# Substitutions in a minibinder directed at a SIR2 family deacetylase

The target was an NAD-dependent protein deacetylase of the SIR2 family, from unclassified Lachnospiraceae.

Target sequence: MNLDGYDMVLIGIGEEFEEAPDALEAYNKLSKDLEGKNYFIVSLCMDDVIYKSNLNQDRIVTPLGGRRKKQCPDACENALYDLDVEKCPICGKELIYNNILAENYIEQGYLPMWEKHKLWLTGTLNKSLYIMELGVSMRLPQVVRWPFERVAMLNNKAFFLRVNGKLPQINAELKEKGKGIGENSVKWLIEN

Starting binder sequence: MSEEEREFREELKKILEQFREIKENMSEEDRKGLLKFLKRVEKTEEFAEGVWEFIKSFGFAPEIEFTDEQRKEAGRRFIEILEE

The predicted pose of the binder on its target:
């Protein structure tokens, strides 16, 4: 895919990548396409495969968490732990992964990178911006789907791409500056 | 029935038919996520605005702008479809 002529690239990655067999290949293909580009990725995956790729980890936020940190099931003191800690030092319960499957999910783990993402977004003002949404469902539309469309609407130099095998429809206001592709995004990214 | 009411009913019918087709293609996870969002917004003063954004997010381009009451009616119809 050709990103020439764009100052910045905003990427949203969704559930089509979660546990997908070819996800690592697709992430590394994306890394090649992004070589030398100023980009930021918001990923809704929790499987951590993106962190095994060649993509720049300082430009990735995973707001739903993953398997890289643990928390107490009761979120004791909002504390996060490394994987080698087995039990909560406060209540004794077995620690669980820090992700949205936890009933009391601790958001502190991702918030510093989220603040970096928000700062990065302010830098897109008056810049040409390629926005790429890959395999994002309507499970949590307030995290990627709708915010990315708003960014595209507010930036006159933005192009918006949605690749999604089931829900490729784009906002009506983006008809002239965006495109929806009705294909699985992992496969599409590898092949384009 | 007034001309405005007729136009709304025709546009709403088109939108609901298109949304049923989209719903048939979405996953159970997608359906539940959308339903949860709409029911949460329904409880707020922003329901009409939230529904209008919802309509546009699916690429629907109504030929008329809906009033707040028309938007709320459309929102309740979306919830009904998602609950089927």
């Amino acid at each position: 895919m050709n990103l020439d002529g764009y100052d910045m690239v905003l990427i949203g990655i969704g559930e089509e990548f979660e546990e997908a067999p070819d996800a690592l290949e697709a992430y590394n293909k994306l890394s090649k396409d992004l070589e030398g580009k100023n980009y930021f990725i918001v990923s809704l995956c929790m499987d951590d495969v993106i962190y095994k790729s060649n993509l720049n980890q300082d430009r990735i936020v995973t707001p739903l968490g993953g398997r890289r940190k643990k928390q107490c099931p009761d979120a004791c003191e909002n504390a996060l732990y490394d994987l080698d800690v087995e039990k909560c030092p406060i209540c004794g319960k077995e620690l669980i992964y820090n992700n949205i499957l936890a009933e009391n999910y601790i958001e502190q783990g991702y918030l510093p990178m989220w603040e970096k993402h928000k700062l990065w977004l302010t830098g897109t003002l008056n810049k040409s911006l390629y926005i790429m949404e890959l395999g994002v469902s309507m499970r949590l539309p307030q995290v990627v789907r709708w915010p990315f469309e708003r960014v595209a609407m507010l930036n006159n130099k933005a192009f918006f791409l949605r690749v999604n095998g089931k829900l490729p429809q784009i906002n009506a206001e983006l008809k002239e500056k965006g495109k929806g592709i009705g294909e699985n995004s992992v496969k599409w990214l590898i092949e384009n | 029935m007034s001309e405005e009411e007729r136009e709304f009913r025709e546009e709403l019918k088109k939108i609901l038919e298109q949304f049923r087709e989209i719903k048939e293609n979405m996953s159970e996870e997608d359906r539940k996520g959308l339903l949860k969002f709409l029911k949460r917004v329904e409880k707020t003063e922003e329901f009409a605005e939230g529904v209008w954004e919802f309509i546009k997010s699916f690429g629907f381009a109504p030929e008329i702008e809906f009033t707040d009451e028309q938007r709320k009616e459309a929102g309740r119809r979306f919830i009904e479809i998602l609950e089927e």

All structures and binding effects described here were computed, and would need to be confirmed by experiment.

## Helix 3 and the loop beyond it

The first candidate, with glutamate in place of the binder's Lys56, was predicted to bind far worse than the starting design. Lys56, in helix 3, had rested against target Glu173 and formed a salt bridge with it, while its backbone hydrogen-bonded to that of target Ala172. With glutamate, the binder could no longer be placed reliably on the target. The substitution replaced a pair of opposite charges with two acids, which would be expected to repel each other.

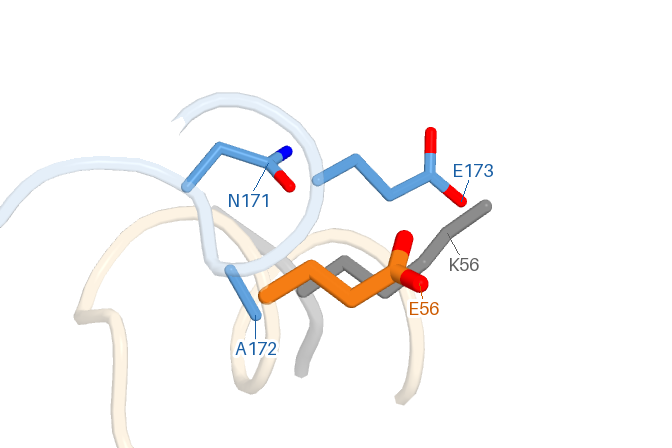
Glutamate in place of binder Lys56 near target Asn171, Ala172 and Glu173, with the old side chain in gray, the new one in orange and target residues in blue. Each close-up shows one of several predicted models, with close polar atoms joined by dashes; only those that persist from model to model count as bonds in the text.

In the computational screen, alanine in place of Lys56 was predicted to weaken binding severely, and again no dependable model of the complex emerged. Alanine carries no charge and can make the same backbone hydrogen bonds as lysine. Repulsion alone therefore could not account for both results, and the likelier common cause was the loss of the long, positive side chain that paired with target Glu173. Lys56 was retained.

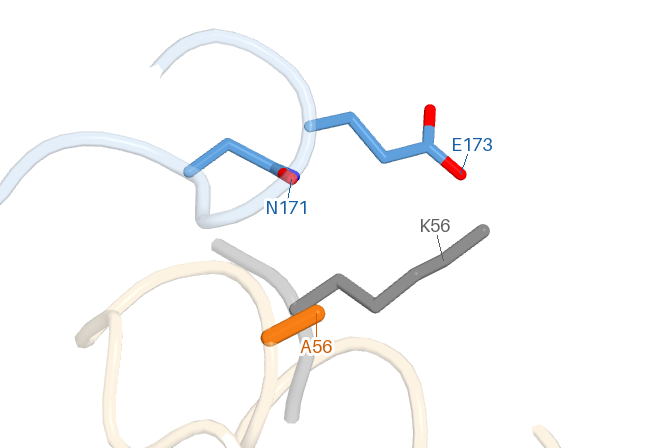
Alanine in place of binder Lys56, shown with target Asn171 and Glu173.

The next candidate carried alanine in place of Phe60, and its predicted affinity fell steeply. Phe60, in the binder's loop after helix 3, had only grazed target Ala172, yet without it the binding arrangement became uncertain. So faint a contact did not explain the loss. The large side chain may have supported the binder's own structure, including the neighbouring Gly59, whose backbone hydrogen-bonded to that of target Ile170. The starting design remained the best design so far.

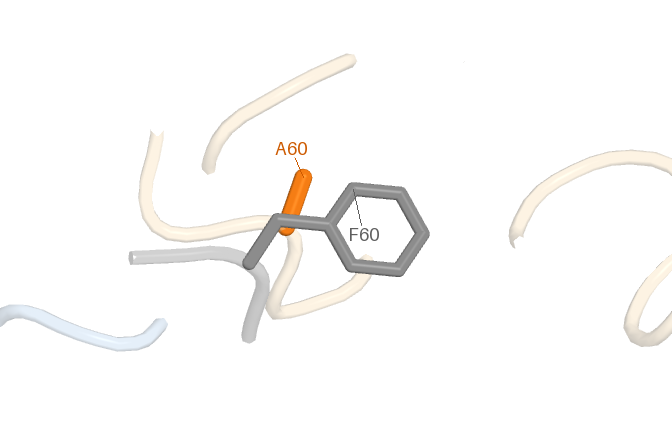
Alanine in place of binder Phe60, with no target residue near enough to be drawn.

## Around target Lys166, Trp146 and Arg139

Introduced into the starting design, arginine in place of Asn25 produced a loss in predicted binding. Asn25, in the binder's helix 1, had made a hydrogen bond to the backbone of target Lys166. The arginine candidate gave no trustworthy docked structure, so its contacts could not be examined. Its bulky guanidinium group may have been hard to accommodate there, and the substitution was not kept.

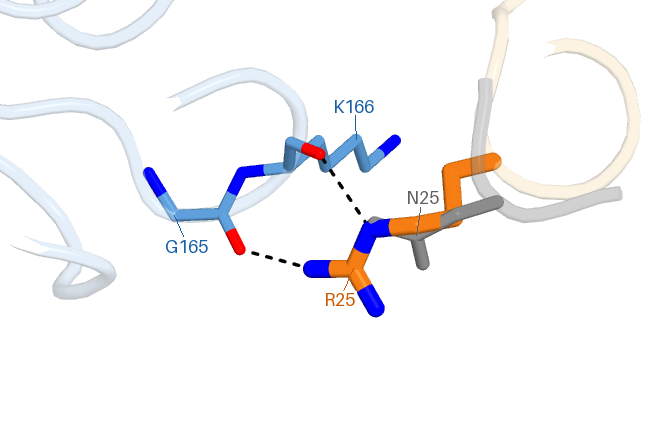
Arginine in place of binder Asn25, beside target Gly165 and Lys166.

The mutant with phenylalanine in place of Glu53 was expected to bind the target much more avidly than the starting design. Glu53, in helix 3, had made no lasting contact with the target. The new ring lay against target Trp146, which the binder's Phe37 already touched, and the binder's Leu34 now reached the same tryptophan. An exposed indole offers a broad, largely nonpolar face, and covering it with an aromatic side chain probably accounted for the gain. This candidate became the best design so far.

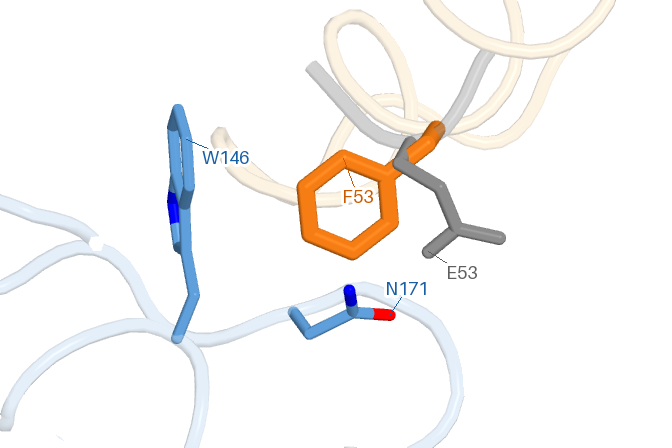
Phenylalanine in place of binder Glu53, shown with target Trp146 and Asn171.

With threonine in place of Gly33, predicted binding surpassed that of the best design so far. The glycine, in the binder's helix 2, had only brushed target Met138 and Arg139. Threonine hydrogen-bonded to the backbone of Arg139 and pressed against target Pro141, although binder Leu34 lost its contact with Trp146. With both a hydroxyl and a methyl group, threonine seemed well suited to a loop backbone lying beside a nonpolar proline ring. It was carried forward together with Phe53.

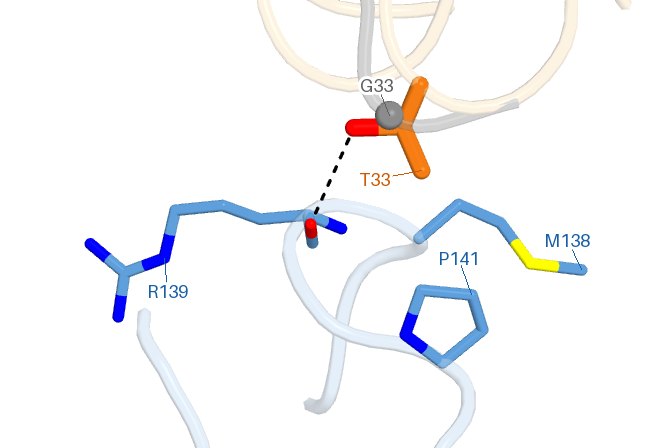
Threonine in place of binder Gly33, near target Met138, Arg139 and Pro141.

## The surface formed by target Met138, Lys166 and Leu167

Phenylalanine in place of Met26 was considered next, and it improved binding in the predictions. This position, in the loop between the binder's first two helices, contacted target Leu167 both before and after the substitution. Elsewhere, binder Thr33 came to rest against target Arg139, and the hydrogen bond from binder Asn25 to the Lys166 backbone, which had lapsed since the starting design, returned. A rigid, nonpolar ring may have seated the loop more firmly than flexible methionine, helping the helices on either side. Phe26 joined Thr33 and Phe53 in the best design so far.

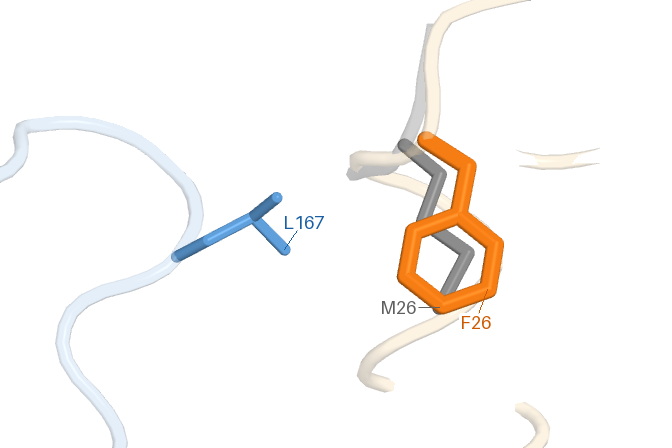
Phenylalanine in place of binder Met26, next to target Leu167.

In the screen, lysine in place of Asn25 was predicted to leave binding about the same. Asparagine had both touched target Lys166 and hydrogen-bonded to its backbone, whereas lysine kept only the packing. The hydrogen bond thus appeared dispensable in this design. Because lysine was tolerated, positive charge alone was an unlikely explanation for the earlier arginine result, although arginine had been tested in a different background. Asn25 stayed.

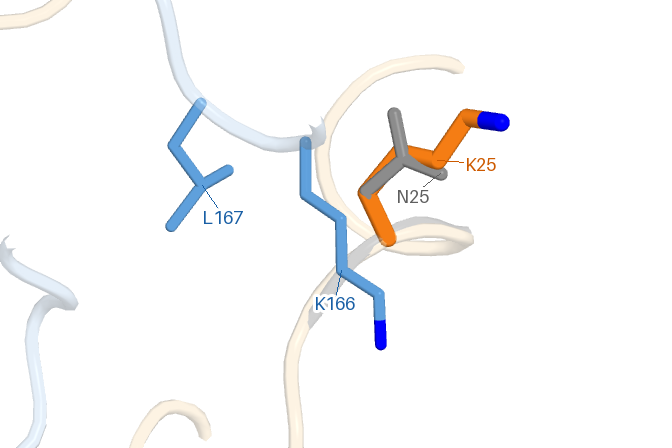
Lysine in place of binder Asn25, shown with target Lys166 and Leu167.

Another candidate had phenylalanine in place of Leu34, and its computed affinity was much lower than that of the best design so far. Like leucine, the ring contacted target Met138 from helix 2, and binder Thr33 gained a hydrogen bond to the Met138 backbone. However, the binder's Asp30 lost its hydrogen bond to target Ser137, Thr33 lost its packing against Arg139, and the binder's Phe58 parted from Met138. These scattered losses suggested that the ring was too bulky for the space and shifted its neighbours. Leucine was retained.

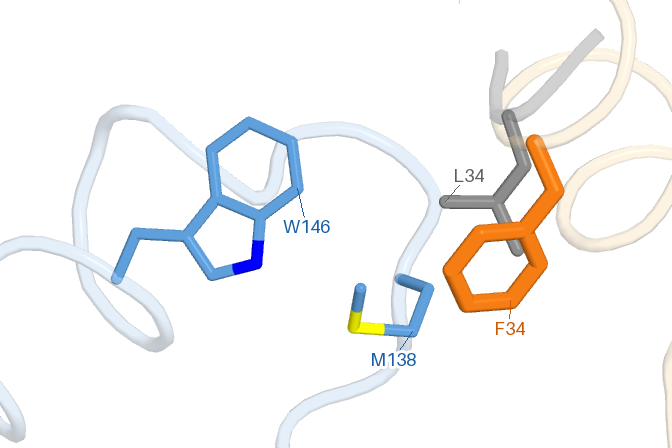
Phenylalanine in place of binder Leu34, near target Met138 and Trp146.

Introduced into the best design so far, tryptophan in place of Phe26 produced a large loss in modelled binding. The indole still lay against target Leu167, but the hydrogen bonds from binder Asn25 to Lys166 and from binder Asp30 to Ser137 disappeared, as did the packing of Thr33 against Arg139. The losses included the contacts that had arrived with phenylalanine. The larger ring system probably fitted less well and unsettled the flanking helices, and it was not adopted.

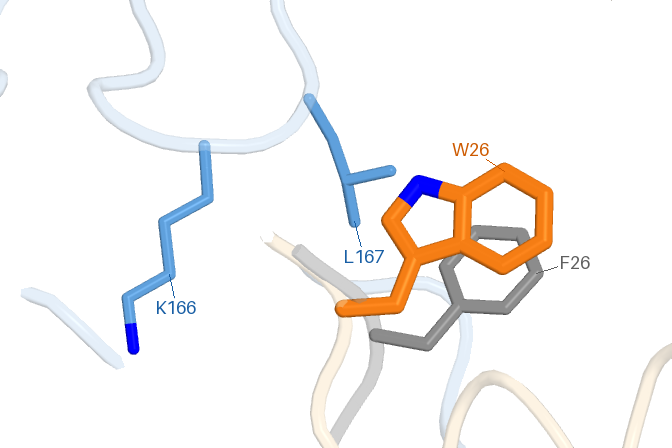
Tryptophan in place of binder Phe26, beside target Lys166 and Leu167.

## Positions 60 and 53, in and after helix 3

The mutant with methionine in place of Phe60 was expected to bind about as well as the best design so far. Methionine, like phenylalanine, made only glancing contact with target Ala172. Set beside the alanine result in the starting design, this suggested that the position needed a sizeable nonpolar side chain, perhaps for packing within the binder, but not necessarily an aromatic one. Phe60 was left as it was.

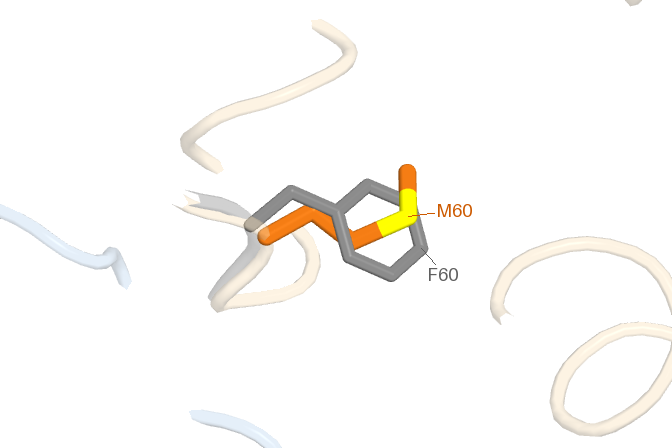
Methionine in place of binder Phe60, with no target residue close enough to appear.

With isoleucine in place of Phe53, computed binding trailed that of the best design so far. Phenylalanine had lain against target Trp146, but isoleucine, like the original glutamate, made no persistent contact with the target. Nonpolar character alone was apparently insufficient, and the reach and flat face of the ring seemed to matter. Phe53 was kept.

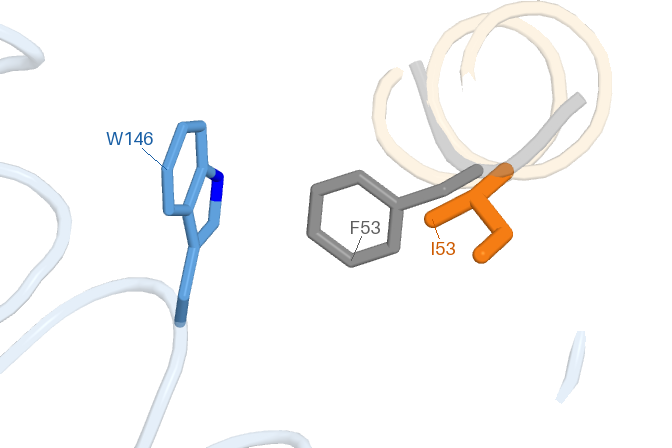
Isoleucine in place of binder Phe53, shown with target Trp146.

## Helices 1 and 2 and their connecting loop

Glutamine in place of Asn25 was then considered, and it left predicted binding essentially unchanged. The longer amide still touched target Lys166 but gave up the hydrogen bond to its backbone, just as lysine had. This supported the view that the bond contributed little in this design. With no advantage from the substitution, asparagine remained.

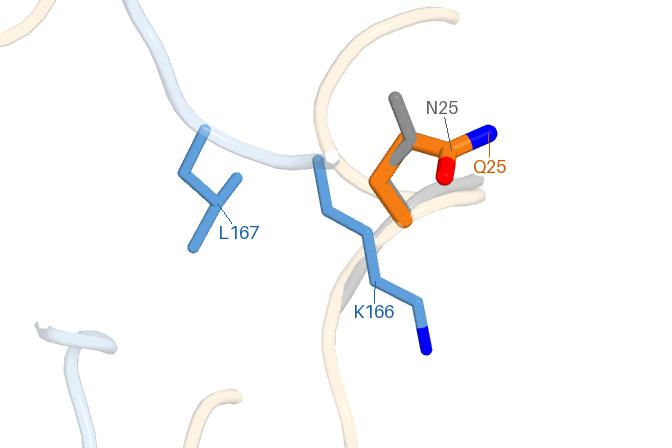
Glutamine in place of binder Asn25, near target Lys166 and Leu167.

In the screen, tyrosine in place of Leu34 was predicted to weaken binding greatly. Leucine had fitted against target Met138, whereas the tyrosine candidate could not be docked with any certainty. Together with the phenylalanine result, this pointed to a space too tight for an aromatic ring, and the hydroxyl may have added the cost of burying a polar group. Leu34 was again retained.

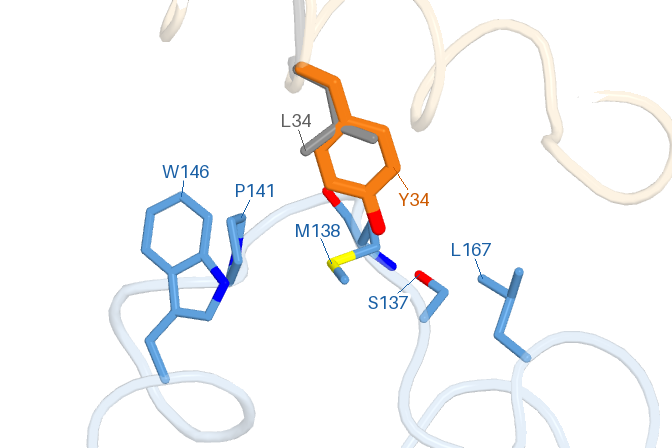
Tyrosine in place of binder Leu34, laid onto the earlier design's pose and shown with target Ser137, Met138, Pro141, Trp146 and Leu167.

A further candidate carried tyrosine in place of Phe26, and its predicted affinity dropped sharply. The ring still contacted target Leu167, and the contacts offered no explanation for the loss. Tyrosine differs only by a hydroxyl, which may have lacked room or a hydrogen-bonding partner. Since tryptophan is also larger than phenylalanine and also bears a polar group, either size or polarity could have underlain both results. Phe26 stayed.

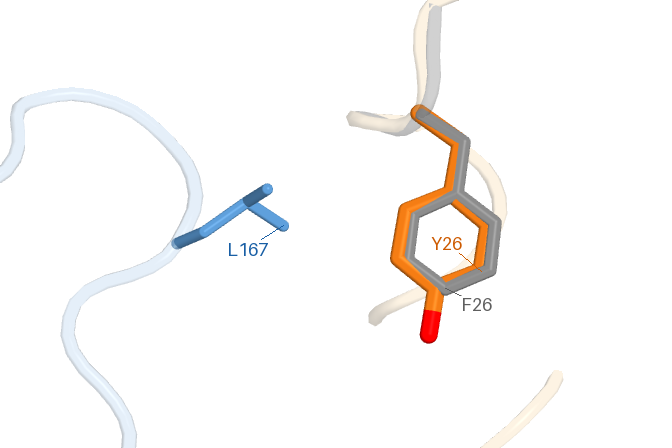
Tyrosine in place of binder Phe26, next to target Leu167.

## The resulting design and the preferences of the target

The best design overall carried phenylalanine in place of Met26, threonine in place of Gly33 and phenylalanine in place of Glu53. It was predicted to bind far better than the starting design, and its interface was modelled with confidence.

Final binder sequence: MSEEEREFREELKKILEQFREIKENFSEEDRKTLLKFLKRVEKTEEFAEGVWFFIKSFGFAPEIEFTDEQRKEAGRRFIEILEE

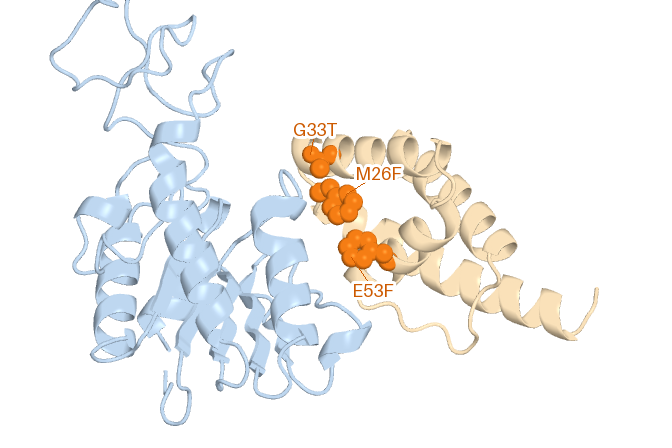
The whole final complex, with the target in pale blue, the binder in pale orange and the side chains that differ from the start as orange spheres.

The predictions favored a binder that covered the target's nonpolar residues with closely matched side chains: phenylalanine at position 53 against Trp146, phenylalanine at 26 against Leu167, and leucine at 34 against Met138. They also favored threonine at 33, meeting the Arg139 backbone and Pro141, and lysine at 56, paired with Glu173. Position 60 appeared to need nonpolar bulk, from phenylalanine or methionine, despite its minimal contact with the target. Position 25 accepted asparagine, glutamine or lysine. Binder Ile22, Glu29, Asp30, Phe37, Phe58 and Gly59 completed the modelled interface, but were never varied.

The predictions argued against glutamate or alanine at 56, alanine at 60, glutamate or isoleucine at 53 and, in the starting background, arginine at 25. They also warned against adding bulk where the fit already seemed close, whether with phenylalanine or tyrosine at 34 or with tyrosine or tryptophan at 26.